# A minibinder against ribosomal protein bL9

The starting design is a 71-residue helical minibinder set against large ribosomal subunit protein bL9 from Syntrophobacter fumaroxidans.

Starting design: SYSGLSPQNRKAIELAERYKKKNPENARLFEKLIEELKKGKSFEEIIEAVLEGGESSSLLVIVFRIYRMVD

Target: MKVILTENLSSLGQIGQVVNVAPGYARNYLFPQGLALEATGKNVKELDHRKRVLAAKREKIRQEMLSVAEKINQVKLVLRRKVADEDKLYGSVSAADIQSALEERGFIVARKDIQLDQPIKQLGEFTVSVRVDAQIAATVGVVVEKEE

Backbone model:
């Protein structure tokens, strides 16, 4: 008979898997112990439907994260700083400064996801990597100009 | 604003209020997150409810991104 596992069983399979077992084994051990459910046609179809719905929602989220990354890729942040020498800053531009500038544009970005190995200490144009999701990154343009 | 909310939930509400002001077109989504956080729900509970409840993927993105900031 076919059963749906409700726990990982090393000899049978993983939780949620449909397996074929002897009826006596199911009725005398698996069902009483809460280790499996009887796999009816309705139960199997409902489980497959829920898996497809969950997969579609996660794919939709991934697509929206890609859209966020695309929007960030089009951003150029302009930061003005006082200059100590010709093009050397008195201070620096940090990941926190970039995060604050992105927030002003309405982007929700954690400071830890702004990949800046060293603070920017000079005028110029820079590209900074921003992690949007586990496998999705964007780049933001950062322009550091002299403060008048 | 008070008493029995975790530090994580209080910070998340503060951030969500700030980003709501920066994103008026998504204000309703931020308000929905704020409402659930004020009830004392964890981010894990909110994520599960949104996944099961057929809510928009835009709400989930906001939830995940705010969670990333307070985790």
């Amino acid at each position: 008979m076919k059963v749906i596992l409700t726990e990982n069983l090393s000899s049978l399979g993983q939780i949620g898997q449909v397996v074929n077992v002897a009826p006596g084994y199911a009725r005398n051990y698996l069902f009483p112990q809460g280790l499996a459910l009887e796999a009816t046609g309705k139960n199997v179809k409902e489980l497959d439907h829920r898996k497809r719905v969950l997969a579609a929602k996660r794919e939709k989220i991934r697509q929206e994260m890609l859209s966020v990354a695309e929007k960030i890729n089009q951003v150029k942040l302009v930061l003005r700083r006082k200059v100590a020498d010709e093009d050397k800053l008195y201070g620096s531009v940090s990941a926190a400064d970039i995060q604050s500038a992105l927030e002003e544009r309405g982007f929700i970005v954690a400071r830890k996801d702004i990949q800046l190995d060293q603070p920017i200490k000079q005028l110029g144009e820079f590209t900074v990597s921003v992690r949007v999701d586990a496998q999705i990154a964007a780049t933001v343009g950062v322009v550091v100009e002299k403060e008048e | 604003s008070y008493s029995g909310l975790s530090p994580q939930n209080r910070k998340a509400i503060e951030l969500a209020e700030r980003y709501k002001k920066k994103n008026p077109e998504n204000a309703r989504l931020f308000e929905k997150l704020i409402e659930e956080l004020k009830k004392g729900k964890s981010f894990e509970e909110i994520i599960e409810a949104v996944l099961e409840g057929g809510e928009s993927s835009s709400l989930l993105v906001i939830v995940f991104r705010i969670y990333r900031m307070v985790d």

Binder helix 4 lies across target I61, E64 and M65 and reaches the loop around target I108. Helices 1 and 2 meet that same loop, while helix 3 touches target K57. All structures and outcomes here are computed predictions, and no binding has been measured. Each step makes a swap in the running best and is compared with it.

## The target loop and the helix beside it

What does N23->F do in the loop after binder helix 1?

Result: It is predicted to strengthen binding greatly and becomes the running best. N23 touches target G106 and hydrogen-bonds to its backbone. F23 gives up that bond but rests against both G106 and I108, and covering this nonpolar patch probably outweighs the loss. Elsewhere, binder E48 gains a salt bridge to target K57, while binder R18 loses one to target E103.

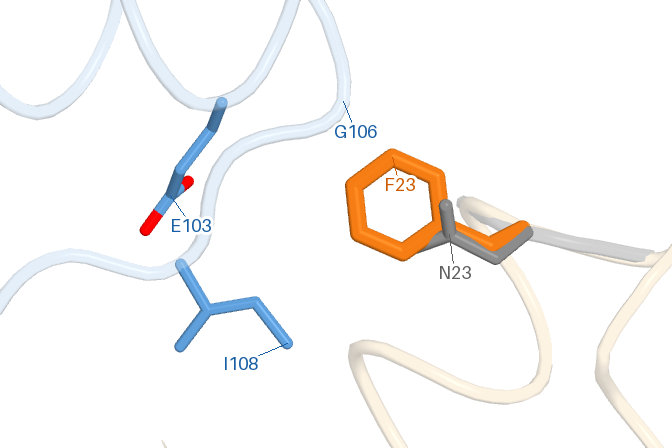
N23->F, with the old binder laid onto the new pose, shows the old side chain in gray, the new in orange, and target E103, G106 and I108 in blue. Throughout, dashed lines are the polar contacts of just the one model drawn; the text goes by what most predictions agree on, which may be fewer bonds.

How does L51->Q fare in binder helix 3?

Result: Binding is predicted to weaken sharply, so L51 stays. Leucine lies against target K57, K60 and I61. Glutamine keeps only K57, adding a backbone hydrogen bond there. Its polar amide seems a poor substitute on a surface formed by isoleucine and the hydrocarbon stems of lysines.

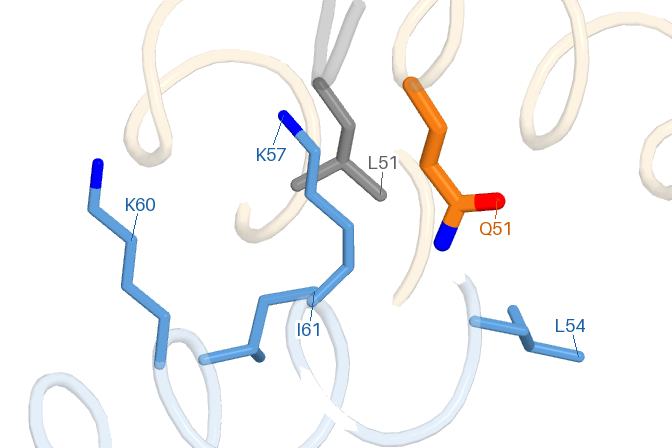
L51->Q is shown with target L54, K57, K60 and I61.

What follows from V61->I in binder helix 4?

Result: Predicted binding is about the same, and V61 is retained. Both side chains touch target M65 and V68, so the extra carbon appears to fit without adding anything useful.

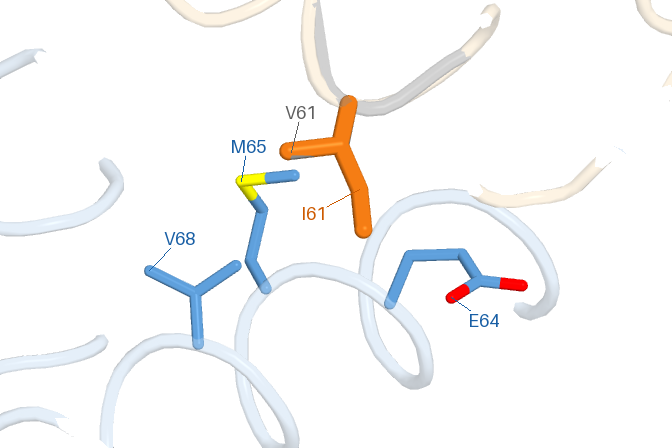
V61->I appears beside target E64, M65 and V68.

What happens with F23->Y in the binder loop?

Result: This swap is predicted to weaken binding greatly, and F23 stays. Phenylalanine covers target G106 and I108, but with tyrosine the binder cannot be placed reliably. Burying a hydroxyl may be costly here, though there are no dependable new contacts to confirm it.

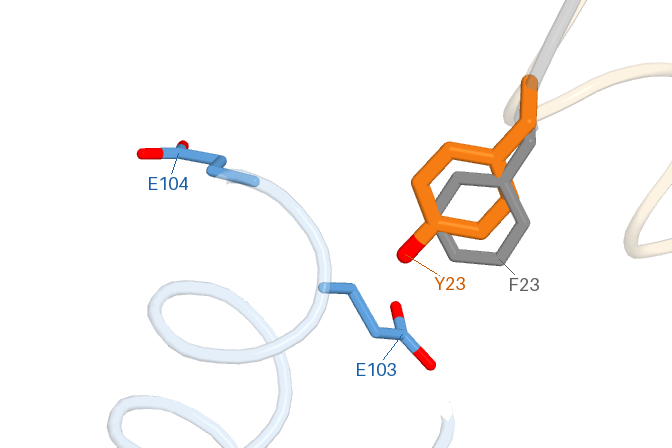
F23->Y is drawn with target E103 and E104, the old binder overlaid on the new pose.

How does R65->K play out in binder helix 4?

Result: A large weakening is predicted, and the swap is dropped. Arginine lies against target M65, I108 and V132 and hydrogen-bonds to the backbones of I108 and V132. The lysine variant has no trustworthy pose to explain the loss, but positive charge alone is apparently not enough.

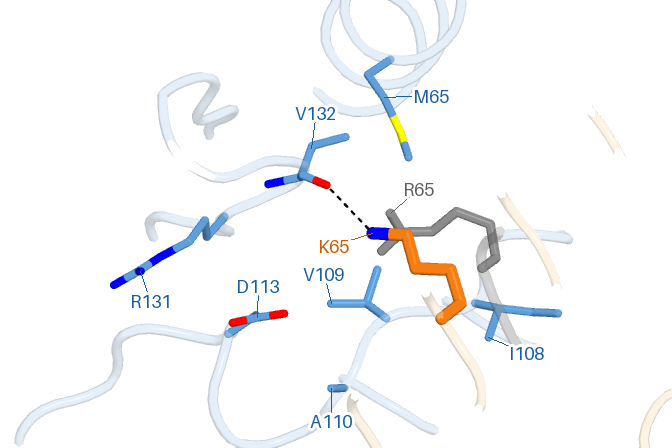
R65->K is shown among target M65, I108, V109, A110, D113, R131 and V132.

## Helix 3 and the target's lysines

What is the effect of L51->D in binder helix 3?

Result: It is predicted to weaken binding, so leucine remains. The contacts with target K57, K60 and I61 vanish, and the short, charged aspartate finds no stable partner. Binder E48 and E52 also lose their salt bridges to K57, suggesting that leucine helps seat this whole stretch.

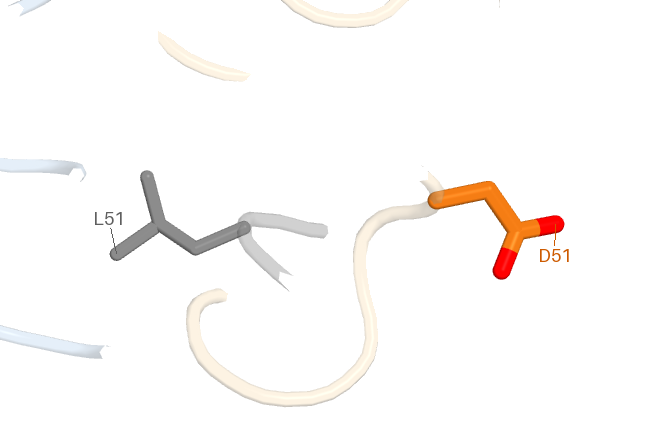
L51->D is shown with the old binder overlaid on the new pose and no target residue near enough to draw.

What does E52->I do, one position along the binder?

Result: Binding is predicted to weaken, and E52 is kept. Glutamate forms a salt bridge with target K57, whereas isoleucine only grazes that lysine. The missing charge pair is the likely cost.

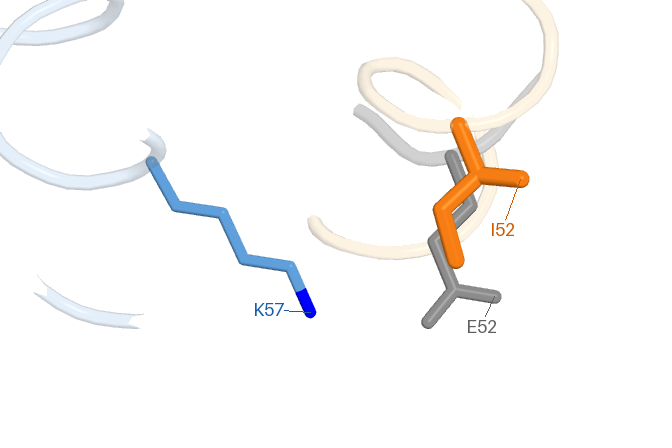
E52->I appears beside target K57.

How does E52->W fare at the same position?

Result: Tryptophan is predicted to weaken binding greatly and is discarded. It trades the salt bridge to target K57 for contact with target R50 and L54, and the binder shifts. Binder F30 leaves target I108, while binder E48 loses its bridge to K57. The bulky ring seems to gain its new contacts at the expense of established ones.

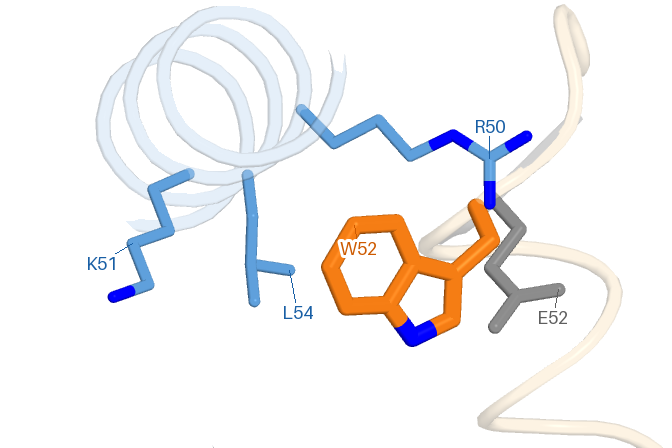
E52->W is drawn with target R50, K51 and L54, the old binder overlaid on the new pose.

What comes of E48->D, a turn earlier in binder helix 3?

Result: The swap is predicted to strengthen binding slightly and joins the running best. Either acid forms a salt bridge with target K57. A shorter side chain may give up less freedom on pairing, but the contacts themselves do not explain the small gain.

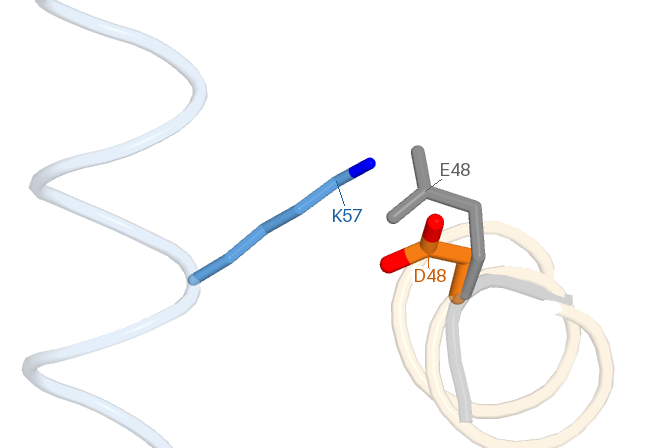
E48->D is shown with target K57.

## Helix 4 and the target's strand

What happens with R65->I in binder helix 4?

Result: Binding is predicted to weaken, so R65 stays. Isoleucine still touches target M65 and I108, but it loses V132 and cannot make arginine's hydrogen bonds to the target backbone. Binder L51 also loses target I61, and binder E52 its bridge to target K57, so the cost may not be purely local.

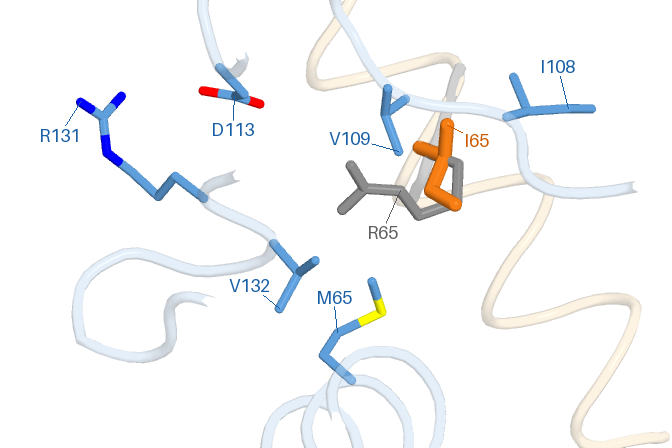
R65->I appears among target M65, I108, V109, D113, R131 and V132.

What does F64->Y do next door in the binder?

Result: It is predicted to strengthen binding and is carried forward. The ring keeps its contacts with target I61, M65 and D133, and tyrosine adds a hydrogen bond to D133. Binder R68 gains a salt bridge to that aspartate too. The hydroxyl probably helps because it finds a polar partner while the ring stays packed.

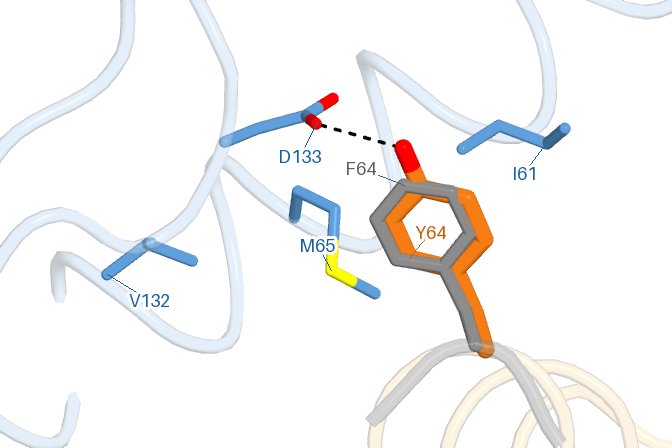
F64->Y is shown with target I61, M65, V132 and D133.

## Helix 2 and the target loop

How does F30->Y fare in binder helix 2?

Result: Binding is predicted to weaken severely, and F30 remains. Phenylalanine rests on target I108, whereas the tyrosine variant has no reliable placement. An unpaired hydroxyl beside a nonpolar residue is a plausible cause, but the uncertain structure cannot establish it.

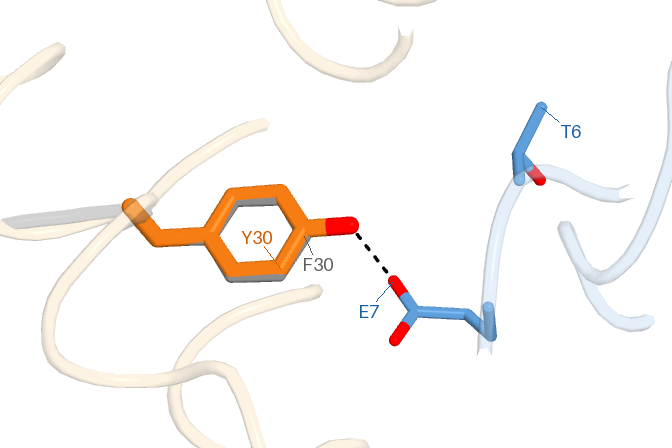
F30->Y is drawn with target T6 and E7, the old binder overlaid on the new pose.

What about F30->L at that binder position?

Result: Leucine is predicted to weaken binding and is not kept. It is nonpolar like phenylalanine, yet it loses target I108 and makes no lasting contact in its place. This position seems to need the ring's reach as well as its hydrophobicity.

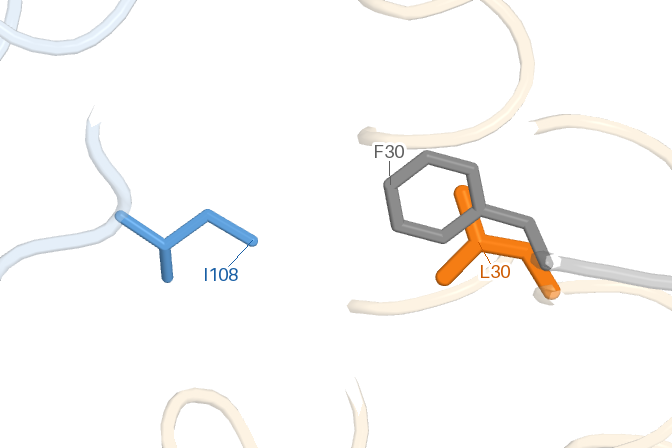
F30->L appears with target I108.

## Along helices 3 and 4

What is the effect of L51->E in binder helix 3?

Result: The swap is predicted to weaken binding greatly, leaving L51 in place. Glutamate still touches target K57 and K60 and even forms a salt bridge with K60, but it loses I61. Binder E52 also loses its bridge to K57. Glutamine, aspartate and glutamate all forfeit target I61, which points to a need for nonpolar packing here.

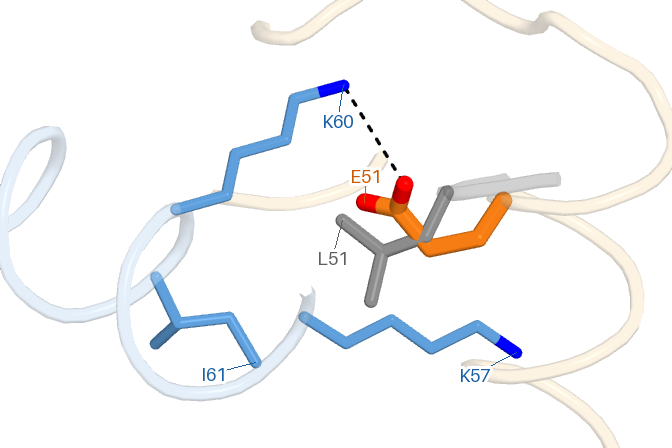
L51->E is shown with target K57, K60 and I61.

How does R65->I fare now that the binder carries Y64?

Result: Predicted binding is essentially unchanged, and R65 is retained. Isoleucine again keeps target M65 and I108 while losing V132 and the backbone hydrogen bonds. The same swap is costly beside binder F64, so the bond from Y64 to target D133 may make arginine's hold on that strand less necessary.

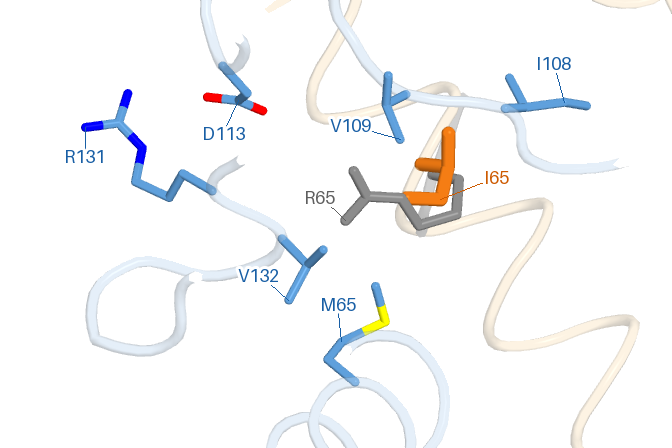
R65->I is drawn among target M65, I108, V109, D113, R131 and V132.

What does S57->R do in binder helix 4?

Result: It is predicted to leave binding about level, so S57 stays. Serine's hydrogen bond to target E64 gives way to a salt bridge and side-chain packing with the same glutamate. One polar interaction appears to stand in for the other.

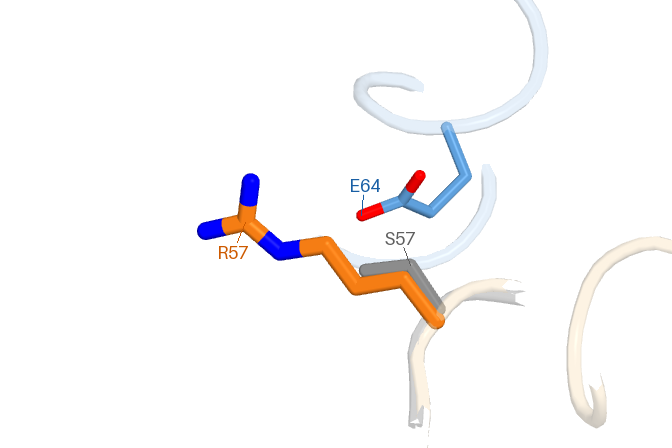
S57->R appears beside target E64.

What follows from D48->E, which restores the starting residue in binder helix 3?

Result: Little change in binding is predicted, and the running best keeps D48. Glutamate preserves the salt bridge to target K57, though without aspartate's close packing. Together with the slight effect of the opposite swap, this suggests that the acid's length matters little.

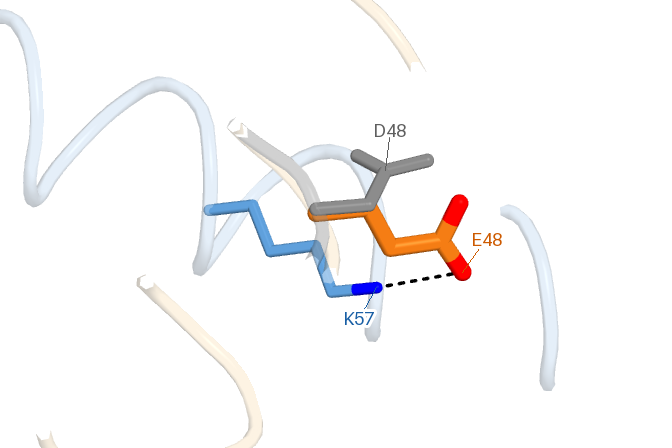
D48->E is shown with target K57.

How does S57->I play out in binder helix 4?

Result: Binding is predicted to weaken sharply, and serine remains. Isoleucine touches target E64 but cannot replace serine's hydrogen bond, and binder L51 loses target I61. Since the larger arginine is tolerated, the likely problem is a branched, nonpolar group against a charged carboxylate, more than size alone.

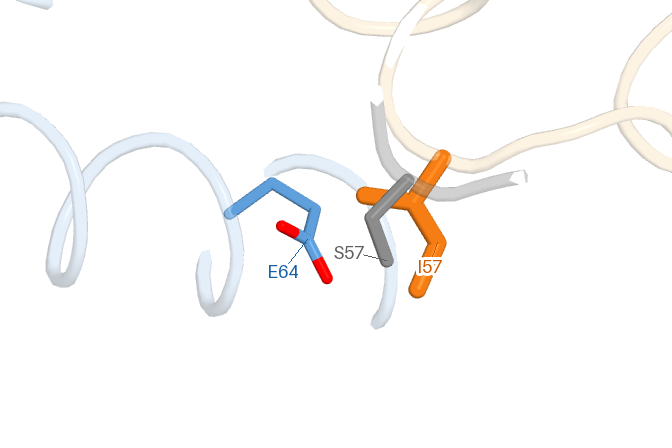
S57->I is drawn beside target E64.

## The whole interface

The best design overall carries N23->F + E48->D + F64->Y. Its modelled interface is confident, and it is predicted to bind far more strongly than the start.

Final design: SYSGLSPQNRKAIELAERYKKKFPENARLFEKLIEELKKGKSFEEIIDAVLEGGESSSLLVIVYRIYRMVD

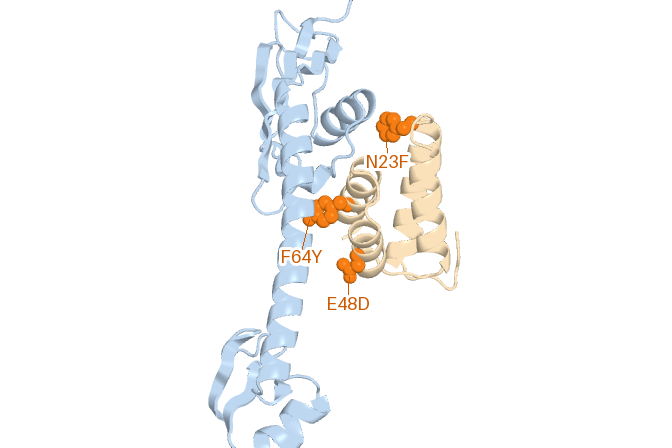
The whole final complex shows the target in pale blue and the binder in pale orange, with side chains that differ from the start as orange spheres.

The predictions favor a binder that covers the target's nonpolar patches and pairs with the charges around them. At target I108, that means phenylalanine at binder positions 23 and 30. At target I61, it means leucine at binder position 51, flanked by acids at 48 and 52 that pair with target K57.

On binder helix 4, they favor tyrosine at 64 to bond with target D133, and a hydrogen-bond donor such as serine or arginine at 57 for target E64. Binder position 61 accepts valine or isoleucine. Arginine is the most dependable choice at binder position 65, where it reaches the target backbone; isoleucine matches it only alongside Y64.

The binder residues to avoid, according to these predictions, are tyrosine at 23 or 30, leucine at 30, polar or acidic side chains at 51, hydrophobic ones at 52 or 57, and lysine at 65.